# Reading a nanobody interface on a VOC family protein

A phenylalanine on a helix lies amid the site studied here, on a VOC family protein from Streptomycetaceae. The binder is a nanobody of 124 residues.

Target sequence: MPPSIGSIDQLGYVVKDVEAAMRHWTTNLGVGPFFYFPQAAVGRTFYLGEPTDARIAVGIAQAGDVQIELIQQLNPQAPSAYRDFLEERGEGLHHVGHFVTGEGDDTYDAFLARFAEADVEPYHHGDSGPGSRFAYLPTEEHGGTVVEVIETAQWGGFFDAIRAAAAGWDGSDPVREITVP

Starting binder: DVQLVESGGGLVQPGGSLRLSCAASGFPFYVFAMGWFRQAPGKEREFIGAISNSGKKTYYAVSEKGRFTISRDNSKNTLYLQMNSLRPEDTAVYYCAAILGTTSVSREEKYVYWGQGTLVTVSS

Computed backbone of the complex, before any changes:
């Protein structure tokens, strides 16, 4: 079967300064509130098949039907998709992401299997615990972007909560920091 | 498919103690702050207290200071309310709720997920 990326649920940006970027999005673009992880929870992360200790700060907000994710790598020497992008392209839009529903053939494993049949394999993947896997596919030909698939079993309730926070947001408390244990 | 399920309610005599539990699923429990609310018959729902996502900070309504203790166990995805020195005025349905962040923990309209409640009756 030909692969399909499904719905585009997220736009992911690599930035040099995630706090400055969140100020720009909230103040100048009216997108917020942002939920800010100064250090995101990280399980296992692999780059080109090898473990990496890349660590990121992340800001997440909802813009209509699409999540905006801003990513700053905290340890710039560690191998990662984010390091490569910043070195090759600077700051900018790195990926479009699909949140799997977990229903029918819309699962993380089925998504990746369909792309593997087309000889497209992840160059960077990881998780932040059970039910939280993600993968980046090298799909940038012809001015395209990386495609990400995101498992939602662990984080779906969080994604729903940030959507609710954005509905009717009045501009107050624009950056809401979350320190994970 | 978020669920918050309270348990541990029941009948208790004045002066007694009761421990309520709230089991959570469908969201990363350790990311959310959690709160307890109650609603007595004929009254508006009122804030009891809250606890930060890490469990390191607690917030209590002034009227409940000293009698109630909020705790959480992130390894079990469970929130607790320990109630001591119970009085007939504590008779109410008790609700747990989840909120992102701690800026507005006393404002019930900021909570995004709610349990169905558990009844506590304090009577001779």
């Amino acid at each position: 079967m030909p692969p399909s990326i499904g719905s585009i649920d997220q736009l992911g940006y690599v930035v040099k300064d995630v706090e400055a970027a969140m100020r720009h999005w909230t103040t100048n673009l009216g997108v917020g509130p942002f939920f800010y992880f100064p250090q995101a929870a990280v399980g296992r992360t692999f780059y080109l098949g090898e473990p990496t200790d890349a660590r990121i700060a992340v800001g997440i907000a909802q813009a209509g039907d699409v999540q905006i994710e801003l990513i700053q790598q905290l340890n710039p020497q560690a191998p990662s998709a984010y390091r490569d992008f910043l070195e090759e392209r600077g700051e900018g839009l790195h990926h479009v992401g699909h949140f799997v529903t977990g229903e029918g053939d819309d699962t993380y494993d089925a998504f990746l299997a369909r792309f593997a049949e087309a000889d497209v394999e992840p160059y960077h993947h990881g998780d932040s615990g059970p039910g939280s896997r993600f993968a980046y596919l090298p799909t940038e030909e012809h001015g395209g972007t990386v495609v990400e698939v995101i498992e939602t079993a662990q984080w779906g309730g969080f994604f729903d909560a940030i959507r609710a926070a954005a509905a009717g947001w009045d501009g107050s408390d624009p950056v809401r920091e979350i320190t994970v244990p | 498919d978020v669920q918050l399920v309270e348990s541990g309610g029941g009948l208790v005599q004045p002066g007694g103690s009761l421990r309520l539990s709230c089991a959570a699923s469908g969201f990363p429990f350790y990311v959310f702050a959690m709160g307890w609310f109650r609603q007595a018959p004929g009254k508006e729902r009122e804030f009891i207290g809250a606890i930060s996502n890490s469990g390191k900070k607690t917030y209590y309504a002034v009227s409940e200071k000293g009698r109630f203790t909020i705790s959480r166990d992130n390894s079990k995805n469970t929130l607790y309310l320990q109630m001591n020195s119970l009085r007939p005025e504590d008779t109410a349905v008790y609700y747990c709720a989840a909120i992102l962040g701690t800026t507005s923990v006393s404002r019930e309209e900021k909570y995004v997920y709610w349990g169905q409640g558990t009844l506590v009756t304090v009577s001779s």

Numbering runs sequentially along each chain and follows no antibody scheme. Every structure and every effect on binding is computed rather than measured.

That phenylalanine is the target's Phe158, which shares its helix with Gly157 and Ala161. Each design is compared with the reference, the best design so far, beginning with the starting binder.

## 1. Y113F

Q: What's the likely effect of Y113F, in CDR3?

A: Likely no real change, so the reference stays. Binder Tyr113 hydrogen-bonds to the backbone of target Gly157. Phenylalanine lacks the hydroxyl but rests against the same glycine, suggesting that ring contact can stand in for the bond.

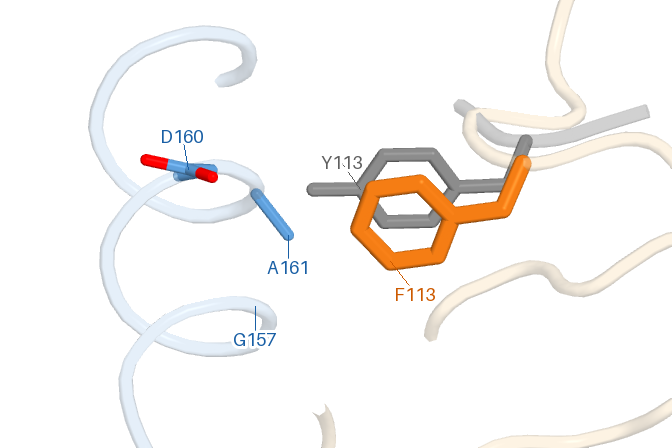
Y113F near target Gly157, Asp160 and Ala161, with the old side chain gray, the new one orange and target residues blue. Throughout, dashed lines are the polar contacts of just the one model drawn; the text counts only contacts that most of the models share.

## 2. L100V

Q: Does L100V, in CDR3, push affinity up or down?

A: Down, and sharply, in the prediction. Binder Leu100 nestles against target Phe35, Phe158 and Ala161, whereas the valine design cannot be placed reliably. The shorter side chain may fail to reach this hydrophobic patch.

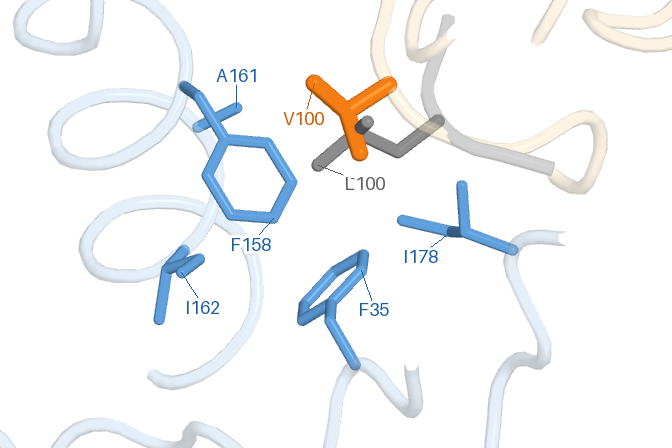
L100V with target Phe35, Phe158 and Ala161.

## 3. L100I

Q: Does L100I bring about stronger binding than the reference has?

A: No, predicted binding weakens greatly. Leucine's fit against target Phe35, Phe158 and Ala161 gives way to an uncertain complex. Isoleucine is equally large but branches nearer the backbone, so shape appears to matter beyond hydrophobicity.

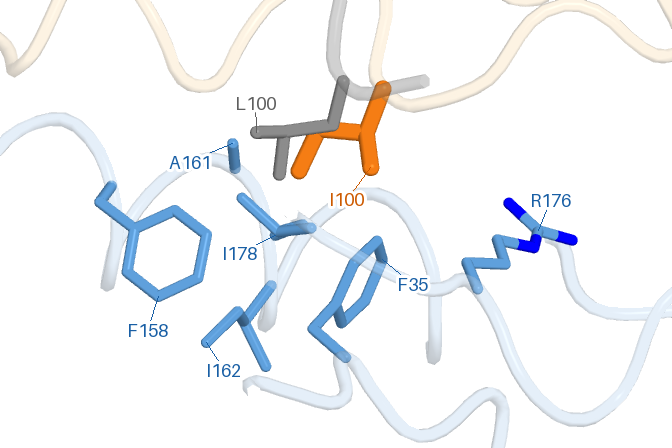
L100I with target Phe35, Phe158, Ala161 and Ile178.

## 4. T103H

Q: Should T103H, in CDR3, be considered a gain-of-binding variant?

A: No, it is predicted to lose binding. Binder Thr103 only grazes target Asp173, and with the bulkier histidine no dependable arrangement emerges. So faint a contact does not explain the loss.

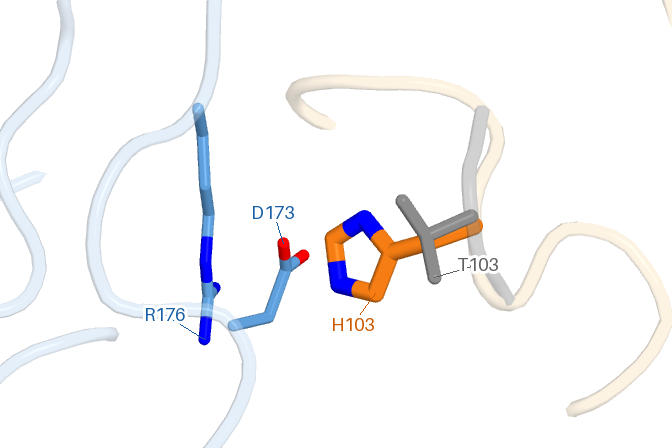
T103H with target Asp173 and Arg176.

## 5. L100F

Q: What's the likely effect of L100F?

A: Likely a large loss in binding. A ring might seem suited to target Phe35 and Phe158, which the binder's leucine touches, yet the binder's placement becomes uncertain. A flat, rigid side chain probably fits this space poorly.

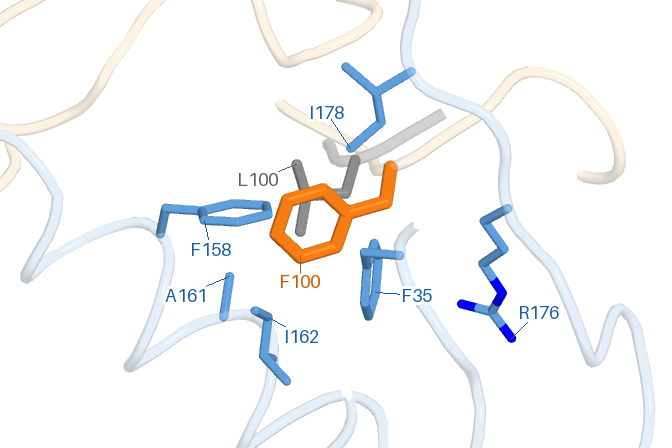
L100F with target Phe35, Phe158 and Ala161.

## 6. G26H

Q: In your opinion, does G26H, in CDR1, move affinity up or down?

A: Down, as modelled. Binder Gly26 forms a backbone-to-backbone hydrogen bond with target Gly157, while the histidine design has no trustworthy binding geometry. Glycine may permit a loop conformation that a side chain disfavors.

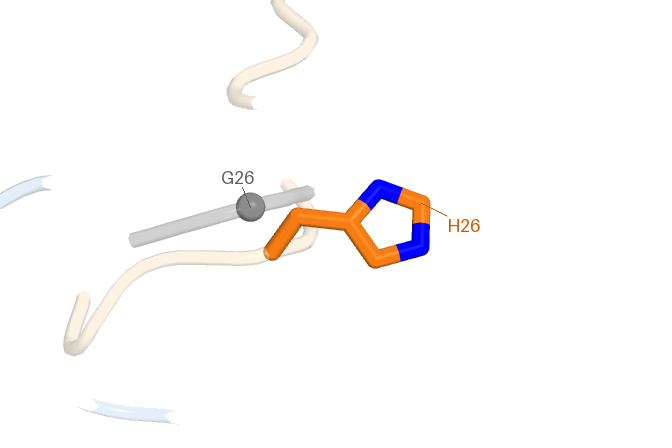
G26H, with no target residue close enough to be drawn.

## 7. L100W

Q: Does L100W make binding stronger than in the reference?

A: No, computed binding is far weaker, and the complex is poorly defined. Tryptophan probably crowds the space beside target Phe35, Phe158 and Ala161. Smaller, equal-sized and larger replacements all fare badly, pointing to a need for leucine's particular shape.

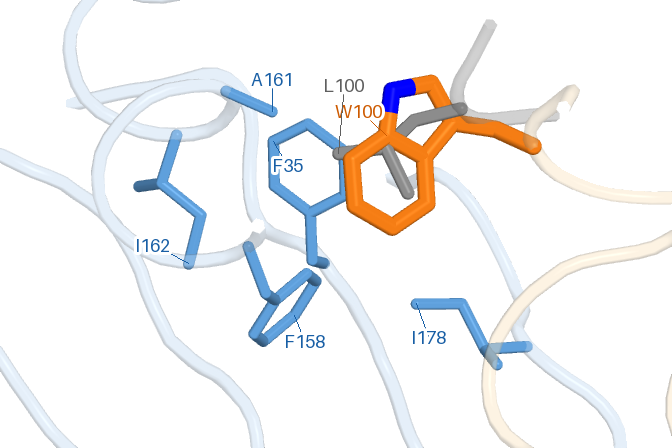
L100W with target Phe35, Phe158, Ala161 and Ile162.

## 8. Y30S

Q: Does Y30S, in CDR1, count as a gain-of-binding variant?

A: No, a large loss is expected. Binder Tyr30 leans on target Val180, and with serine the binder finds no convincing position. A small polar group presumably cannot replace the ring's broad contact with this nonpolar residue.

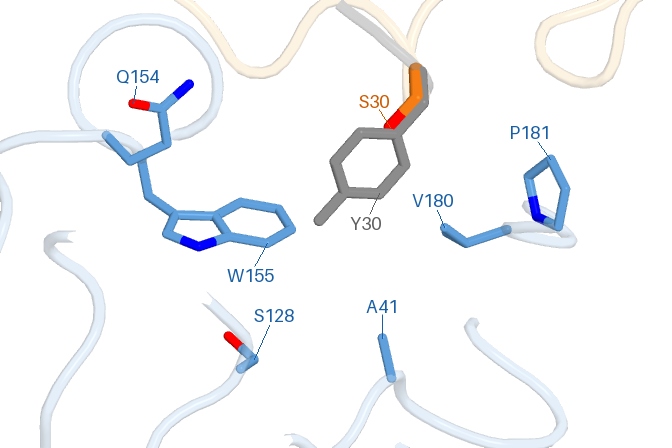
Y30S with target Trp155, Val180 and Pro181.

## 9. Y113L

Q: What's the likely effect of Y113L?

A: Likely a steep loss in binding. Leucine cannot make tyrosine's hydrogen bond to target Gly157, and the docking becomes unreliable. Since phenylalanine also lacks that bond and is tolerated, the missing aromatic ring is the likelier cause.

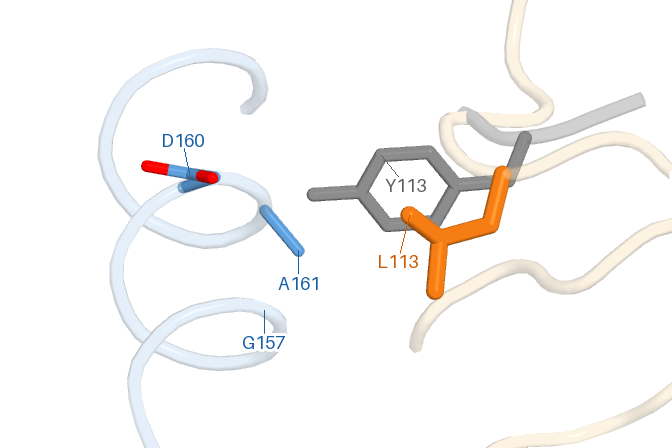
Y113L with target Gly157, Asp160 and Ala161.

## 10. F32L

Q: Would you expect F32L, in CDR1, to push affinity up or down?

A: Far down, by prediction. Binder Phe32 lies against target Phe158 and Ala161, and leucine leaves the binding mode unresolved. It remains hydrophobic, but probably lacks the reach and flat face that suit this helix.

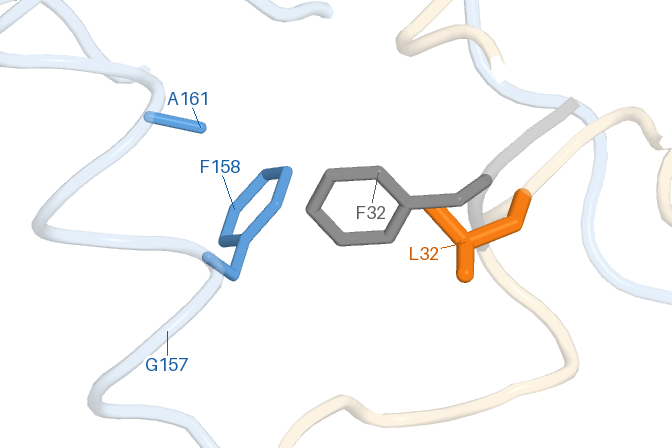
F32L with target Gly157, Phe158 and Ala161.

## 11. I99L

Q: Does I99L, in CDR3, bring about stronger binding than the reference has?

A: Yes, stronger binding is predicted. Neither residue at binder position 99 touches the target consistently, but neighboring Leu100 now also reaches target Ile178. Moving the branch away from the backbone may let the loop settle differently. This design becomes the reference.

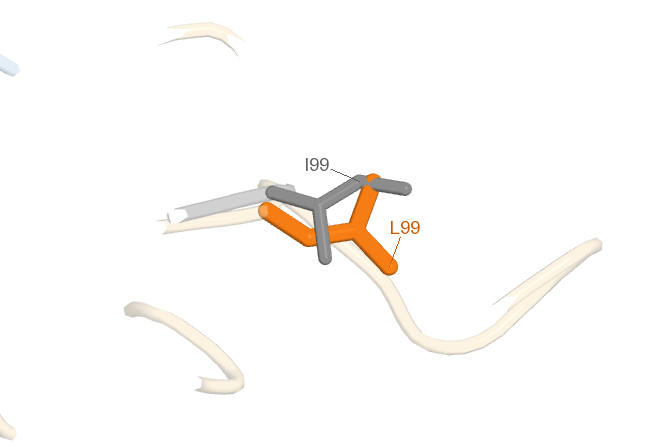
I99L, with no target residue close enough to be drawn.

## 12. S54L

Q: Should S54L, in CDR2, be considered a gain-of-binding variant?

A: Yes, it gains modelled binding. Binder Ser54 has no lasting contact, whereas leucine meets target Thr179 and Pro181. Binder Tyr30 also picks up that proline. The longer nonpolar side chain plausibly covers more of the target's C-terminal stretch. The reference now carries I99L/S54L.

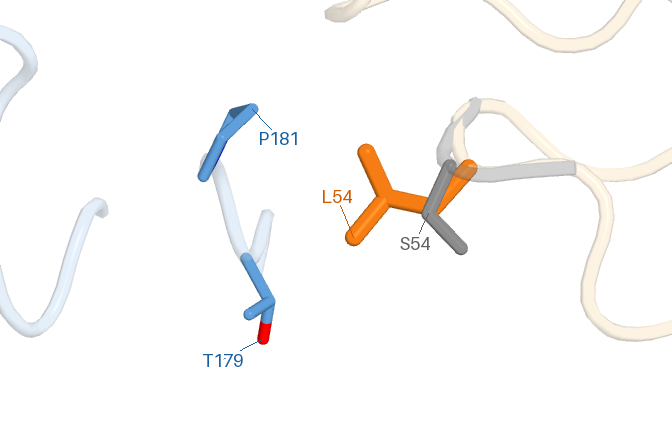
S54L with target Thr179 and Pro181.

## 13. V31A

Q: What's the likely effect of V31A, in CDR1?

A: Likely a large loss in binding. Binder Val31 sits among target Phe37, Trp155, Phe158 and Ile178, and the alanine design yields no credible complex. Removing two methyl groups probably leaves a gap in this hydrophobic cluster.

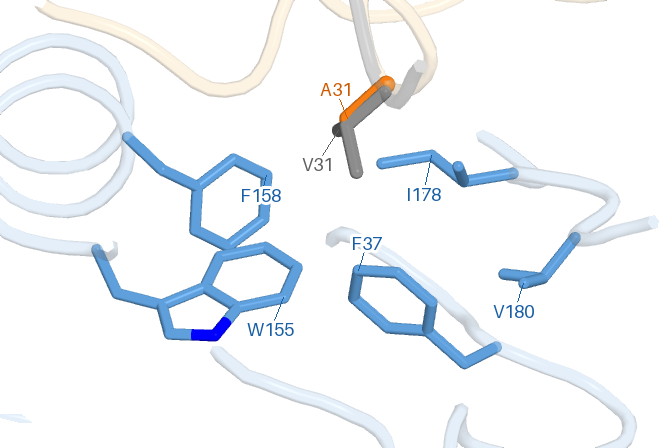
V31A with target Phe37, Trp155, Phe158 and Ile178.

## 14. F32W

Q: Does F32W send affinity up or down?

A: Down, by a wide computed margin. Tryptophan keeps contact with target Phe158 but trades Ala161 for Gly157. Binder Gly26 loses its hydrogen bond to that glycine, binder Phe27 loses touch with it too, and binder Pro28 leaves target Phe158. The larger ring seems to lever CDR1 off the helix.

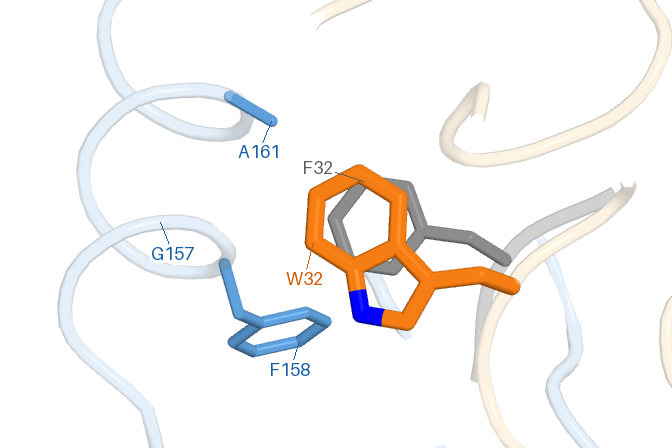
F32W with target Gly157, Phe158 and Ala161.

## 15. Y113D

Q: Does Y113D give stronger binding than the reference?

A: No, predicted binding weakens greatly. In the reference, binder Tyr113 both hydrogen-bonds to target Gly157 and rests against it, while aspartate makes no persistent contact. A short, charged group apparently cannot substitute for the ring.

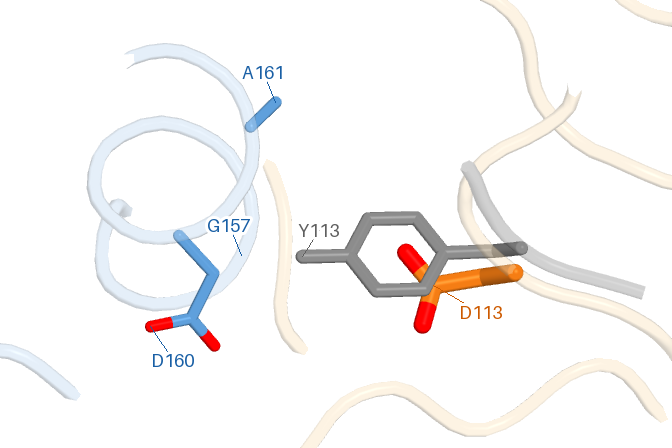
Y113D with target Gly157, Asp160 and Ala161.

## 16. V112D

Q: Is V112D, in CDR3, a gain-of-binding variant?

A: Yes, it is predicted to gain binding. Binder Val112 merely brushes target Ala161, while aspartate sits against it, and binder Leu54 adds contact with target Val180. No salt bridge appears, so the contacts do not explain why a charge suits this spot; a small shift in seating may contribute. The change joins the reference.

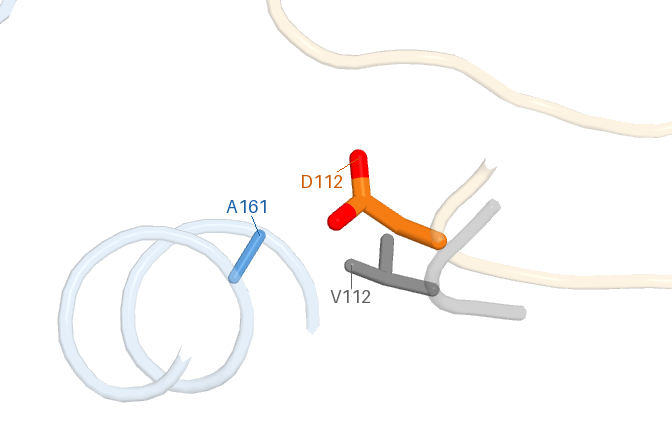
V112D with target Ala161.

## 17. G26Q

Q: What's the likely effect of G26Q?

A: Likely a loss in binding. The backbone hydrogen bond to target Gly157 gives way to glancing contact with target Ala153 and Gln154, and binder Phe27 comes off the helix. As with histidine, a side chain here seems to disturb the loop's approach.

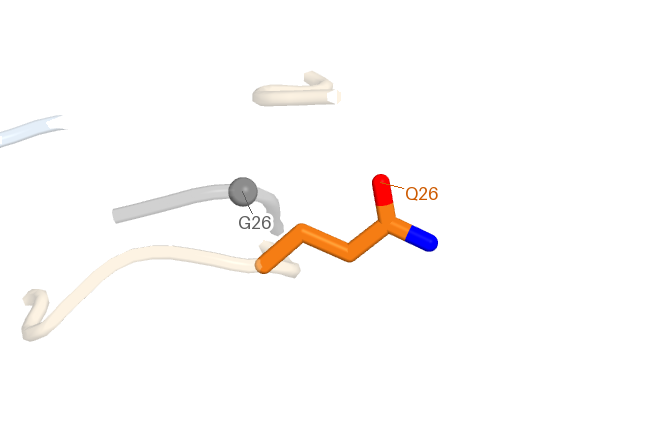
G26Q, with no target residue close enough to be drawn.

## What this target wants

The best design carries S54L/I99L/V112D. Its predicted binding is far better than the starting binder's, and its interface is modelled with confidence.

Final binder: DVQLVESGGGLVQPGGSLRLSCAASGFPFYVFAMGWFRQAPGKEREFIGAISNLGKKTYYAVSEKGRFTISRDNSKNTLYLQMNSLRPEDTAVYYCAALLGTTSVSREEKYDYWGQGTLVTVSS

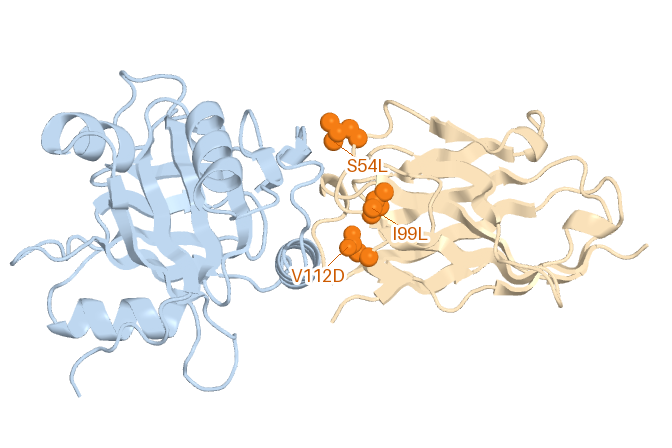
The final complex, with the target pale blue, the binder pale orange and side chains that differ from the start as orange spheres.

The predictions favor closely fitted hydrophobic side chains around target Phe158: valine at binder position 31, phenylalanine at 32 and leucine at 100. Beside target Gly157, they favor glycine at binder position 26 and an aromatic ring, tyrosine or phenylalanine, at 113.

Along the target's C-terminal stretch, they favor broad contact from binder Tyr30 and Leu54, beside the hydrogen bond from binder Asn53 to the backbone of target Thr179. Binder Leu99 and Asp112 are also preferred, perhaps partly for how they position other residues.

In the binder, the predictions argue against shrinking positions 30 and 31, resizing 32, reshaping 100, adding a bulky side chain at 26, placing histidine at 103 or removing the ring at 113.